The binder covered a patch of β-strands and flanking loops on a flavin reductase family protein from Chloroflexota. The strands offered several valines, a glutamine and exposed backbone groups, the loops added a pair of prolines, and glutamates and aspartates dotted the surface.

The target's sequence: MKKVEIPLTRAGRLINAGPVVLVTSHYKDKANVMTAAWVTPLSFSPPLVGIAIHPARFTYDLIKKSEQFAINVPGISLLKAVEICGTVSGRDVDKFKKAGITPVDALEIDVPLVEECLGHIECVLVDAFTVGDHTLFVGQVVSASVVEGIFDEVWKLEEEEAKPLHHLGGSFYALLEKRIESPSTEEEEEEGD

The starting design, a 63-residue minibinder: HGYKAAVRAHVVLRRAAREAGDREYLAIVVQGFTELMQQGKTRDELLVWVKESSEELERRIGQ

Here is the predicted structure of the unmutated complex.
Amino acid sequence: MKKVEIPLTRAGRLINAGPVVLVTSHYKDKANVMTAAWVTPLSFSPPLVGIAIHPARFTYDLIKKSEQFAINVPGISLLKAVEICGTVSGRDVDKFKKAGITPVDALEIDVPLVEECLGHIECVLVDAFTVGDHTLFVGQVVSASVVEGIFDEVWKLEEEEAKPLHHLGGSFYALLEKRIESPSTEEEEEEGD
Amino acid sequence: HGYKAAVRAHVVLRRAAREAGDREYLAIVVQGFTELMQQGKTRDELLVWVKESSEELERRIGQ
Repeated sequence: MKKVEIPLTRAGRLINAGPVVLVTSHYKDKANVMTAAWVTPLSFSPPLVGIAIHPARFTYDLIKKSEQFAINVPGISLLKAVEICGTVSGRDVDKFKKAGITPVDALEIDVPLVEECLGHIECVLVDAFTVGDHTLFVGQVVSASVVEGIFDEVWKLEEEEAKPLHHLGGSFYALLEKRIESPSTEEEEEEGD
Repeated sequence: HGYKAAVRAHVVLRRAAREAGDREYLAIVVQGFTELMQQGKTRDELLVWVKESSEELERRIGQ
């Protein structure tokens, strides 16, 4: 799929609506891909994002060592891959092969991207915070990219295959139906007191 | 853009700032690197900036 870069300040919009993502990581000769839902934009300037990861996960170890990770936004065609990457440990299994997804070189970090995803956020660790039983990894965005034609300033949500996937729980997922634009903001400004 | 070498150097810089407990400087270098990338600076310009920023961190630690 042809990818185009987007402004770093728009990267958080890839995950703002709360989709499930594939987090990729790499250290030395080991790479992993892990399904995560607890992701969030944290800052516009500098562009920061957060992911909450349990310390028992293989991805946790890889991020701590490399201090790099990528967030990959899957569409519905990757539903089986999302299930596999959320339920199988990568310590003893090549999850890219098992999930049938293609690792490709990132633009600005050493972590592979998932080629079949709708978009990517390439991150470098800023800091990590223990929050209950998870660690919040805060990442600085150093590159962001999307499939050409499916995102302008936000996801267009036009073709079903170009819609981010949302995890409801268990084996259940959803797609957002459509993008809705609010009425003119100029009308809102006319209320000014 | 070909920034991988500059990104690797920046990872080292920010790890050092974080381990020094200099949260103010950590925020400064994260913001500065971001701004230079947004301005379209070259990999070599980013590397020079990271080197200078690392020298500044050494001075801050020595105080």

All structures and changes in binding described here were predicted by computation, and none was measured.

Two binder helices formed the starting interface. Along the first, Lys4 hydrogen-bonded to the backbone of a target loop, Val11 and Arg14 lay against the strands, and Arg8, Arg15 and Arg18 made salt bridges with acidic side chains. On the second, Leu26, Val30, Thr34 and Met37 covered the target's valines and prolines. Each variant added several substitutions to the current lead, the best design up to that point, and was compared with it.

Y25F, V30L and Q31L, all in the second helix, were computed to be strongly unfavorable. Leu30 kept valine's contacts with the target's Val126 and Gln140 but lost Pro46, and Leu31 could not replace glutamine's hydrogen bond to the target's Ser45. Position 25 had no lasting contact in either form. The binder's Arg14 also lost some of its hold on the strands, suggesting that the disturbance spread across the interface.

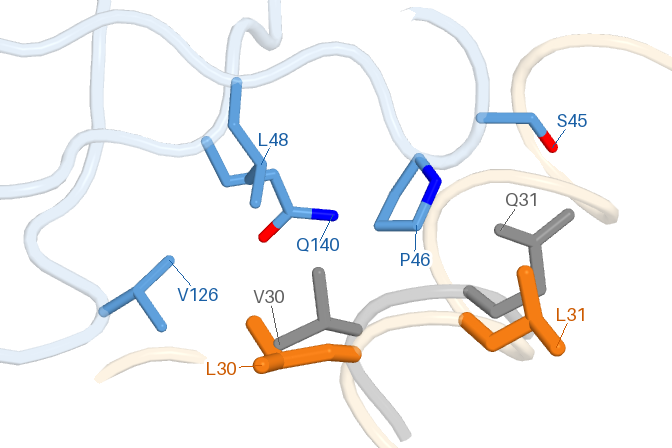
V30L and Q31L, with old side chains in gray, new ones in orange and target residues, including Ser45, Pro46 and Gln140, in blue. Each close-up shows one of several predicted models, with close polar atoms joined by dashes; the text counts only contacts that most of the models share.

With H1R, Y3R and V30A, predicted affinity fell. Both new arginines, at the binder's N-terminus, formed salt bridges with the target's Glu108 in place of backbone hydrogen bonds. Ala30 kept its backbone bond to the target's Gln140 but no longer packed against that residue, Pro46 or Val126. The added charge pairs may have been too exposed to repay the lost packing.

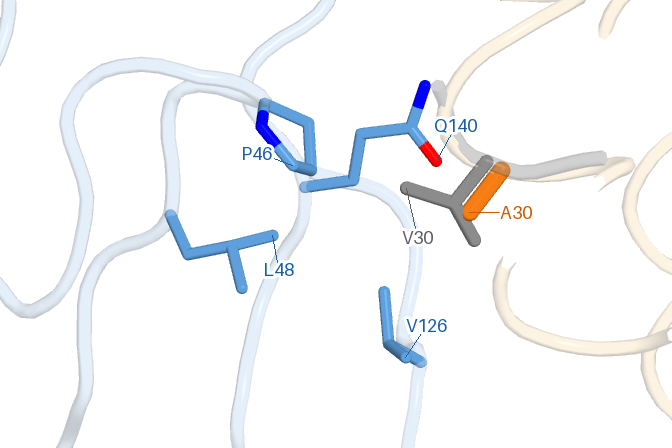
V30A beside the target's Pro46, Val126 and Gln140.

Y3F, V7K and R14K, in the first helix, lowered predicted affinity sharply. No reliable bound arrangement emerged, so the new contacts were unknown. Arg14 had hydrogen-bonded to the target's Gln140 and the backbone of Val124 and Leu125, a network that lysine's single amino group might struggle to span. V7K also put a charge where valine had grazed a partly nonpolar surface.

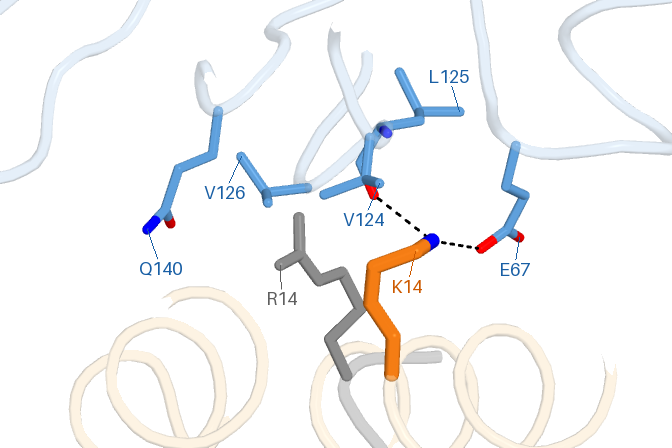
R14K with the target's Val124, Leu125 and Gln140.

Y3F, R14H and F33M raised predicted affinity, and this variant became the current lead. His14 kept hydrogen bonds to the target's Leu125 backbone and Gln140, and packed against Val126 instead of Val124. The binder's His10 gained a bond to that same glutamine. Phe3 still rested on the target's Glu108, though without the backbone bond, while Met33 in the second helix remained marginal. A compact polar ring plausibly suited the strands, but its contribution was not isolated.

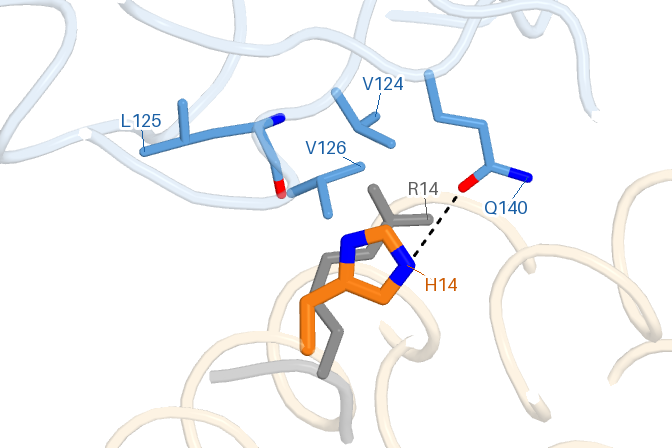
R14H among the target's Val124, Leu125, Val126 and Gln140.

Predicted affinity fell steeply with V11P, R15F and R18K, and the binder could not be placed with confidence. In the current lead, Val11 lay on the target's Val124, and both arginines paired with its Glu67. Proline in the middle of the first helix probably disrupted the backbone, while phenylalanine removed a positive charge facing that glutamate.

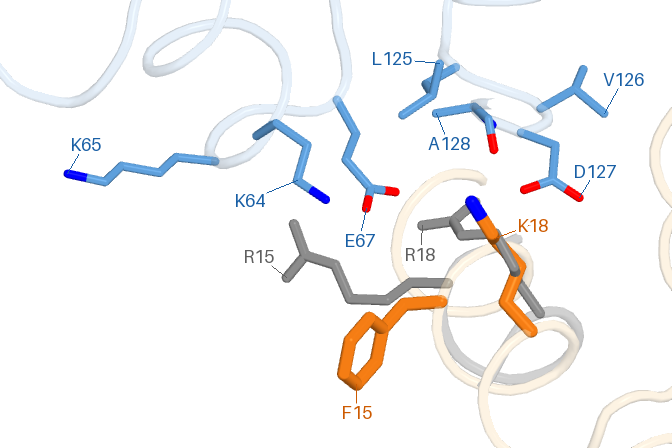
R18K and R15F, laid onto the earlier design's pose, near the target's Lys65, Glu67 and Asp127.

H14L, V30P and M37L left predicted affinity about the same and were not carried forward. Leu14 lost histidine's hydrogen bonds and only brushed the strands. On the second helix, Pro30 reproduced valine's contacts, and Leu37 reached the target's Leu8 as well as Val142, which methionine had already covered. Added nonpolar packing may have offset the lost polar bonds.

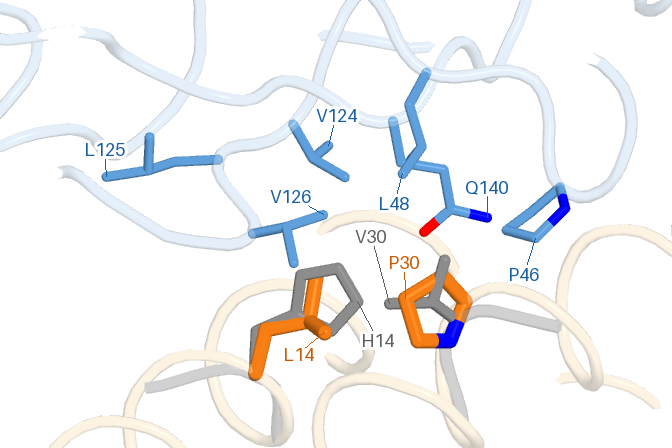
V30P and H14L against the target's Pro46, Leu125, Val126 and Gln140.

The combination of H1L, V11N and H14Q was computed to be unfavorable. In the N-terminal loop, Leu1 lost a backbone-to-backbone bond with the target's Leu107. Gln14 still bonded to the target's Gln140 but no longer to the Leu125 backbone. Asn11 stayed on the target's Val124 and added bonds to Gln68 and the Glu67 backbone. Such bonds need not bring a net gain, because polar groups must shed water to form them.

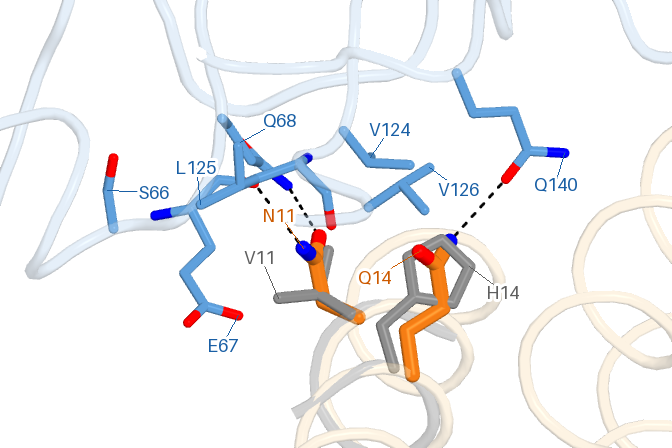
H14Q and V11N with the target's Glu67, Gln68, Val124, Leu125 and Gln140.

H10S, R15N and R18K brought a large fall in predicted affinity, with no dependable model of the complex. These first-helix positions had supplied a hydrogen bond to the target's Gln140 and the salt bridges to its Glu67. Serine may have been too short, and asparagine carried no charge. Lysine kept the charge but lacked arginine's broad hydrogen-bonding group, which may have let Arg18 engage the target's Val126 backbone as well.

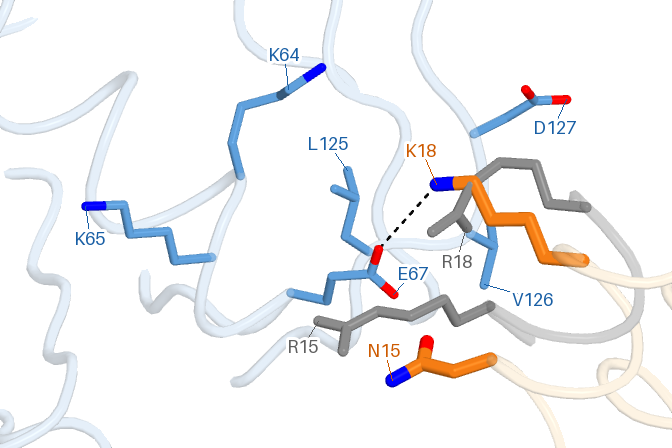
R18K and R15N near the target's Glu67, Val126 and Asp127.

The variant carrying K4I, V7Y and V30S was computed to be highly unfavorable, and its placement was uncertain. Lys4 had donated hydrogen bonds to the backbone of the target's Ala106 and Ile109, which an isoleucine side chain cannot do. Tyrosine added bulk at a lightly touching position, and serine put a small polar group where valine had packed. Any of these could have contributed.

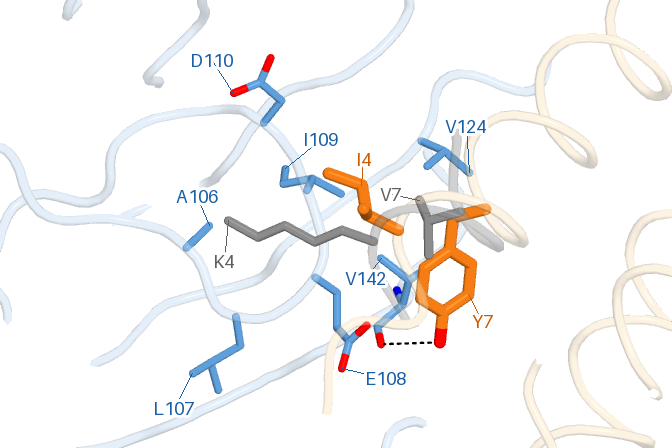
K4I and V7Y beside the target's Ala106, Glu108, Ile109 and Val124.

For R18Q, L26V and V30P, predicted affinity dropped far below that of the current lead. Gln18 kept the bond to the target's Val126 backbone but lost the Glu67 salt bridge and the packing on Asp127. The shorter Val26 no longer reached the target's Val126 from the second helix, and the binder's His14 lost its hydrogen bonds. Since Pro30 had appeared in a neutral variant, the other two substitutions were the likelier causes.

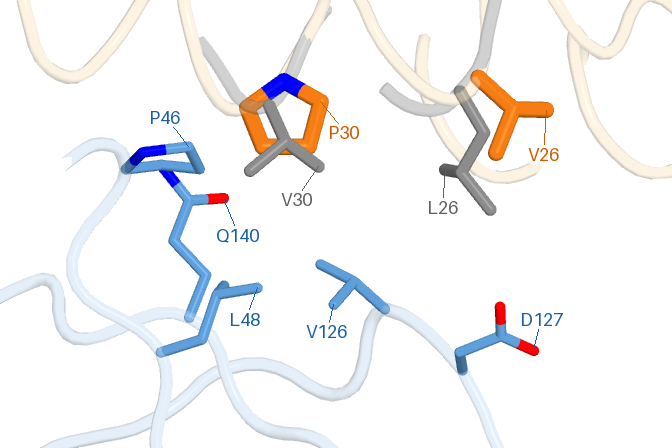
V30P and L26V facing the target's Pro46, Val126 and Gln140.

Together, K4W, R23N and Q38M were computed to be very unfavorable. Trp4 leaned on the target's Glu108 without lysine's bonds to the loop backbone. In the second helix, Asn23 lost the salt bridge that Arg23 made with the target's Asp127 in the current lead. Met38 packed against the target's Thr9, which glutamine had only skimmed, but this apparently fell short of replacing the polar contacts.

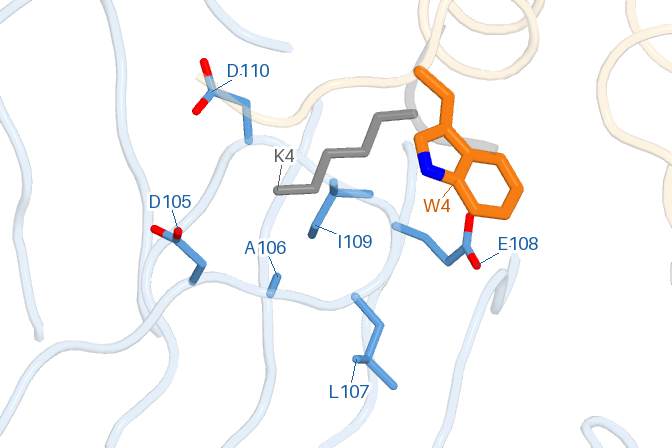
K4W at the target's Ala106, Leu107, Glu108 and Ile109.

K4A, R8V and H10N cut predicted affinity severely. Ala4 scarcely reached the target's loop, and Val8 lost the salt bridge to its Asp110, whereas Asn10 preserved the hydrogen bond to the target's Gln140. Removing two positive side chains from the early turns of the first helix, opposite an acidic loop, seemed the most likely explanation.

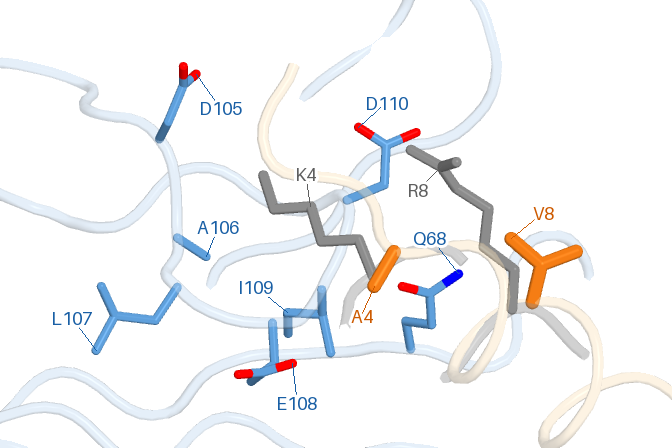
K4A and R8V opposite the target's Ala106, Glu108, Ile109 and Asp110.

A steep fall in predicted affinity followed R18Q, R23K and M37F. The binding geometry was unresolved, leaving only the old contacts as clues. The two arginines had paired with the target's Glu67 and Asp127, and Met37 had lain on its Val142. Losing the charge at position 18 was again a plausible cost, and a rigid phenyl ring may have fitted poorly at 37.

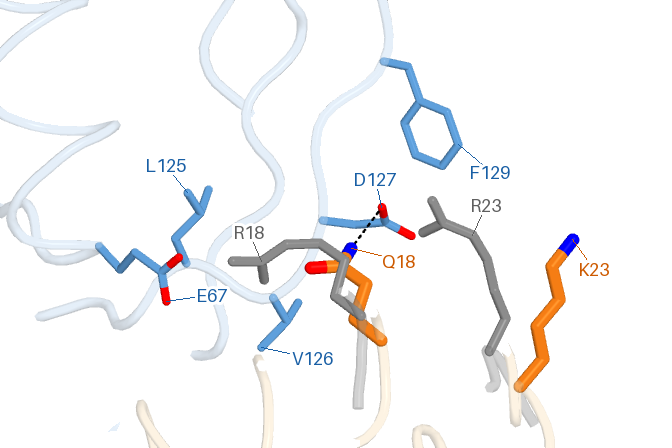
R18Q and R23K near the target's Glu67, Val126 and Asp127.

F3Y, T34D and M37L were computed to be favorable, and the variant became the current lead. Restoring Tyr3 brought back the backbone hydrogen bond to the target's Glu108. Leu37 again packed on the target's Leu8 as well as Val142, a natural match between nonpolar side chains. Asp34 stayed against the target's Pro46 and Pro47 but lost threonine's bond to Gln140, so its contacts explained no benefit. The gain could not be assigned to one substitution.

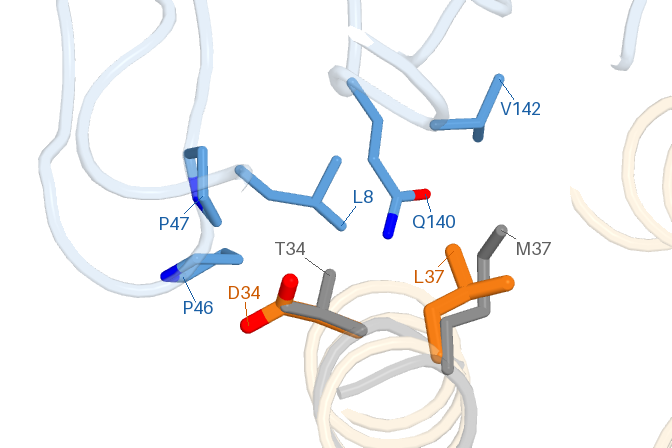
T34D and M37L with the target's Leu8, Pro46, Pro47 and Val142.

With V7K, R15K and V30N, predicted affinity fell a long way, and no trustworthy complex was obtained. Arg15 had both paired with the target's Glu67 and bonded to its Lys65 backbone, a double role that lysine might not fill. Asn30 brought a polar amide to a largely nonpolar contact, and Lys7 again replaced a small hydrophobic residue with a charged one.

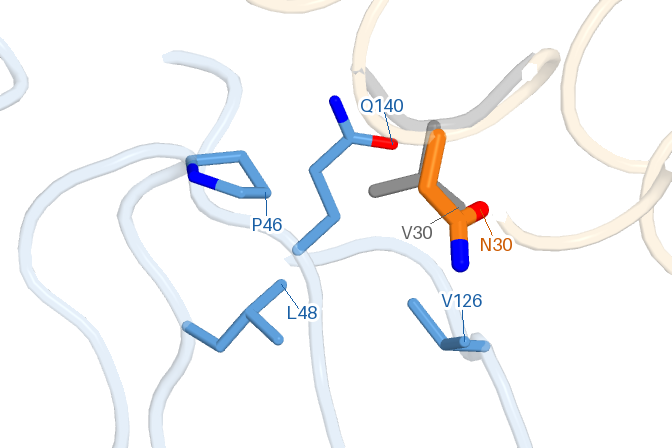
V30N, laid onto the earlier design's pose, beside the target's Pro46, Val126 and Gln140.

K4M, R15Q and R18Y were computed to be markedly unfavorable, leaving the binder's position in doubt. All three removed positive charges from the first helix. Methionine approached lysine's length but lacked its hydrogen-bond donor for the target's loop, and neither glutamine nor tyrosine could form a salt bridge with the target's Glu67. The helix had probably lost its anchors at both ends.

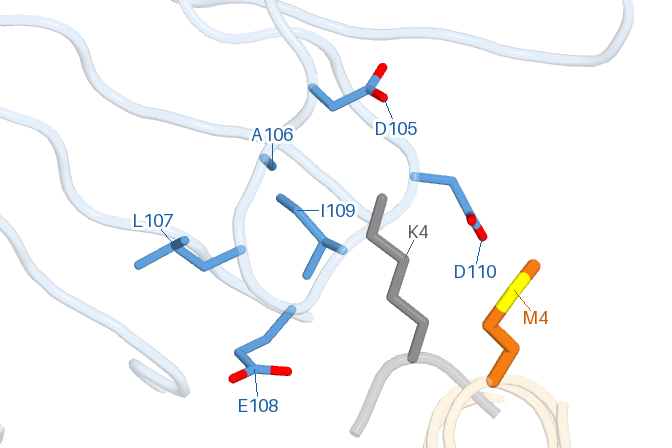
K4M, laid onto the earlier design's pose, near the target's Ala106, Glu108 and Ile109.

Predicted affinity fell greatly with R8K, R18H and Q31V. Lys8 retained the salt bridge to the target's Asp110, and Val31 packed on its Pro46, where glutamine had made only glancing contact. His18 hydrogen-bonded to the target's Asp127 but lost arginine's links to Glu67 and the Val126 backbone, and the binder's Leu26 came away from that valine. The shorter reach at position 18 was the most evident suspect.

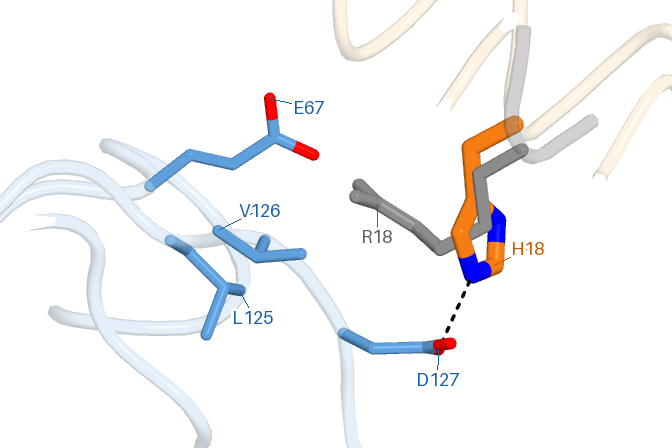
R18H with the target's Glu67, Val126 and Asp127.

The best design overall was the one produced by F3Y, T34D and M37L, with a predicted affinity far above that of the start and a confidently modelled interface. Because position 3 had returned to tyrosine, its net substitutions were R14H, F33M, T34D and M37L.

Its sequence: HGYKAAVRAHVVLHRAAREAGDREYLAIVVQGMDELLQQGKTRDELLVWVKESSEELERRIGQ

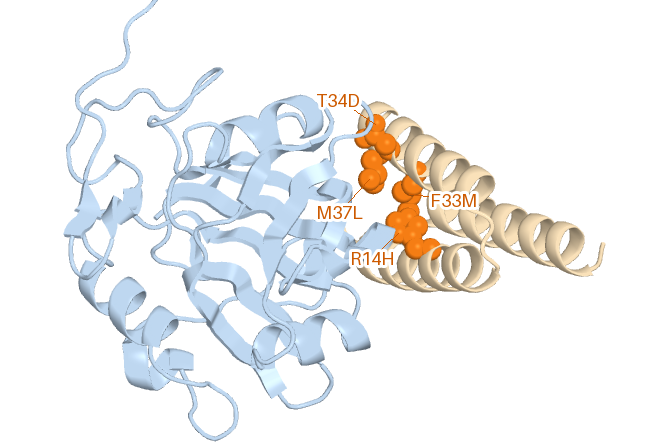
The whole final complex, with the target in pale blue, the binder in pale orange and side chains that differ from the start as orange spheres.

The predictions favored a first helix with positive anchors at both ends: Lys4 for the backbone of the target's Ala106 and Ile109, Arg8 for its Asp110, and Arg15 and Arg18 for its Glu67 and nearby backbone. Between them, they favored Val11 on the target's Val124 and compact hydrogen-bonding residues, His10 and His14, around its Gln140, although leucine at 14 was tolerated in one combination. On the second helix, they favored medium-sized nonpolar side chains: Leu26 and Val30 over the target's Val126, and Leu37 against its Leu8 and Val142. Position 34 covered the target's prolines as either threonine or aspartate.

The predictions weighed most consistently against replacing the binder's Lys4, Arg15 or Arg18, even with lysine in place of arginine. They also disfavored variants with a smaller or polar residue at 30, a shorter one at 26, a bulky or charged one at 7, or proline within the first helix. Because substitutions always came in groups, these preferences were inferred from combinations and were firmest where the pattern recurred.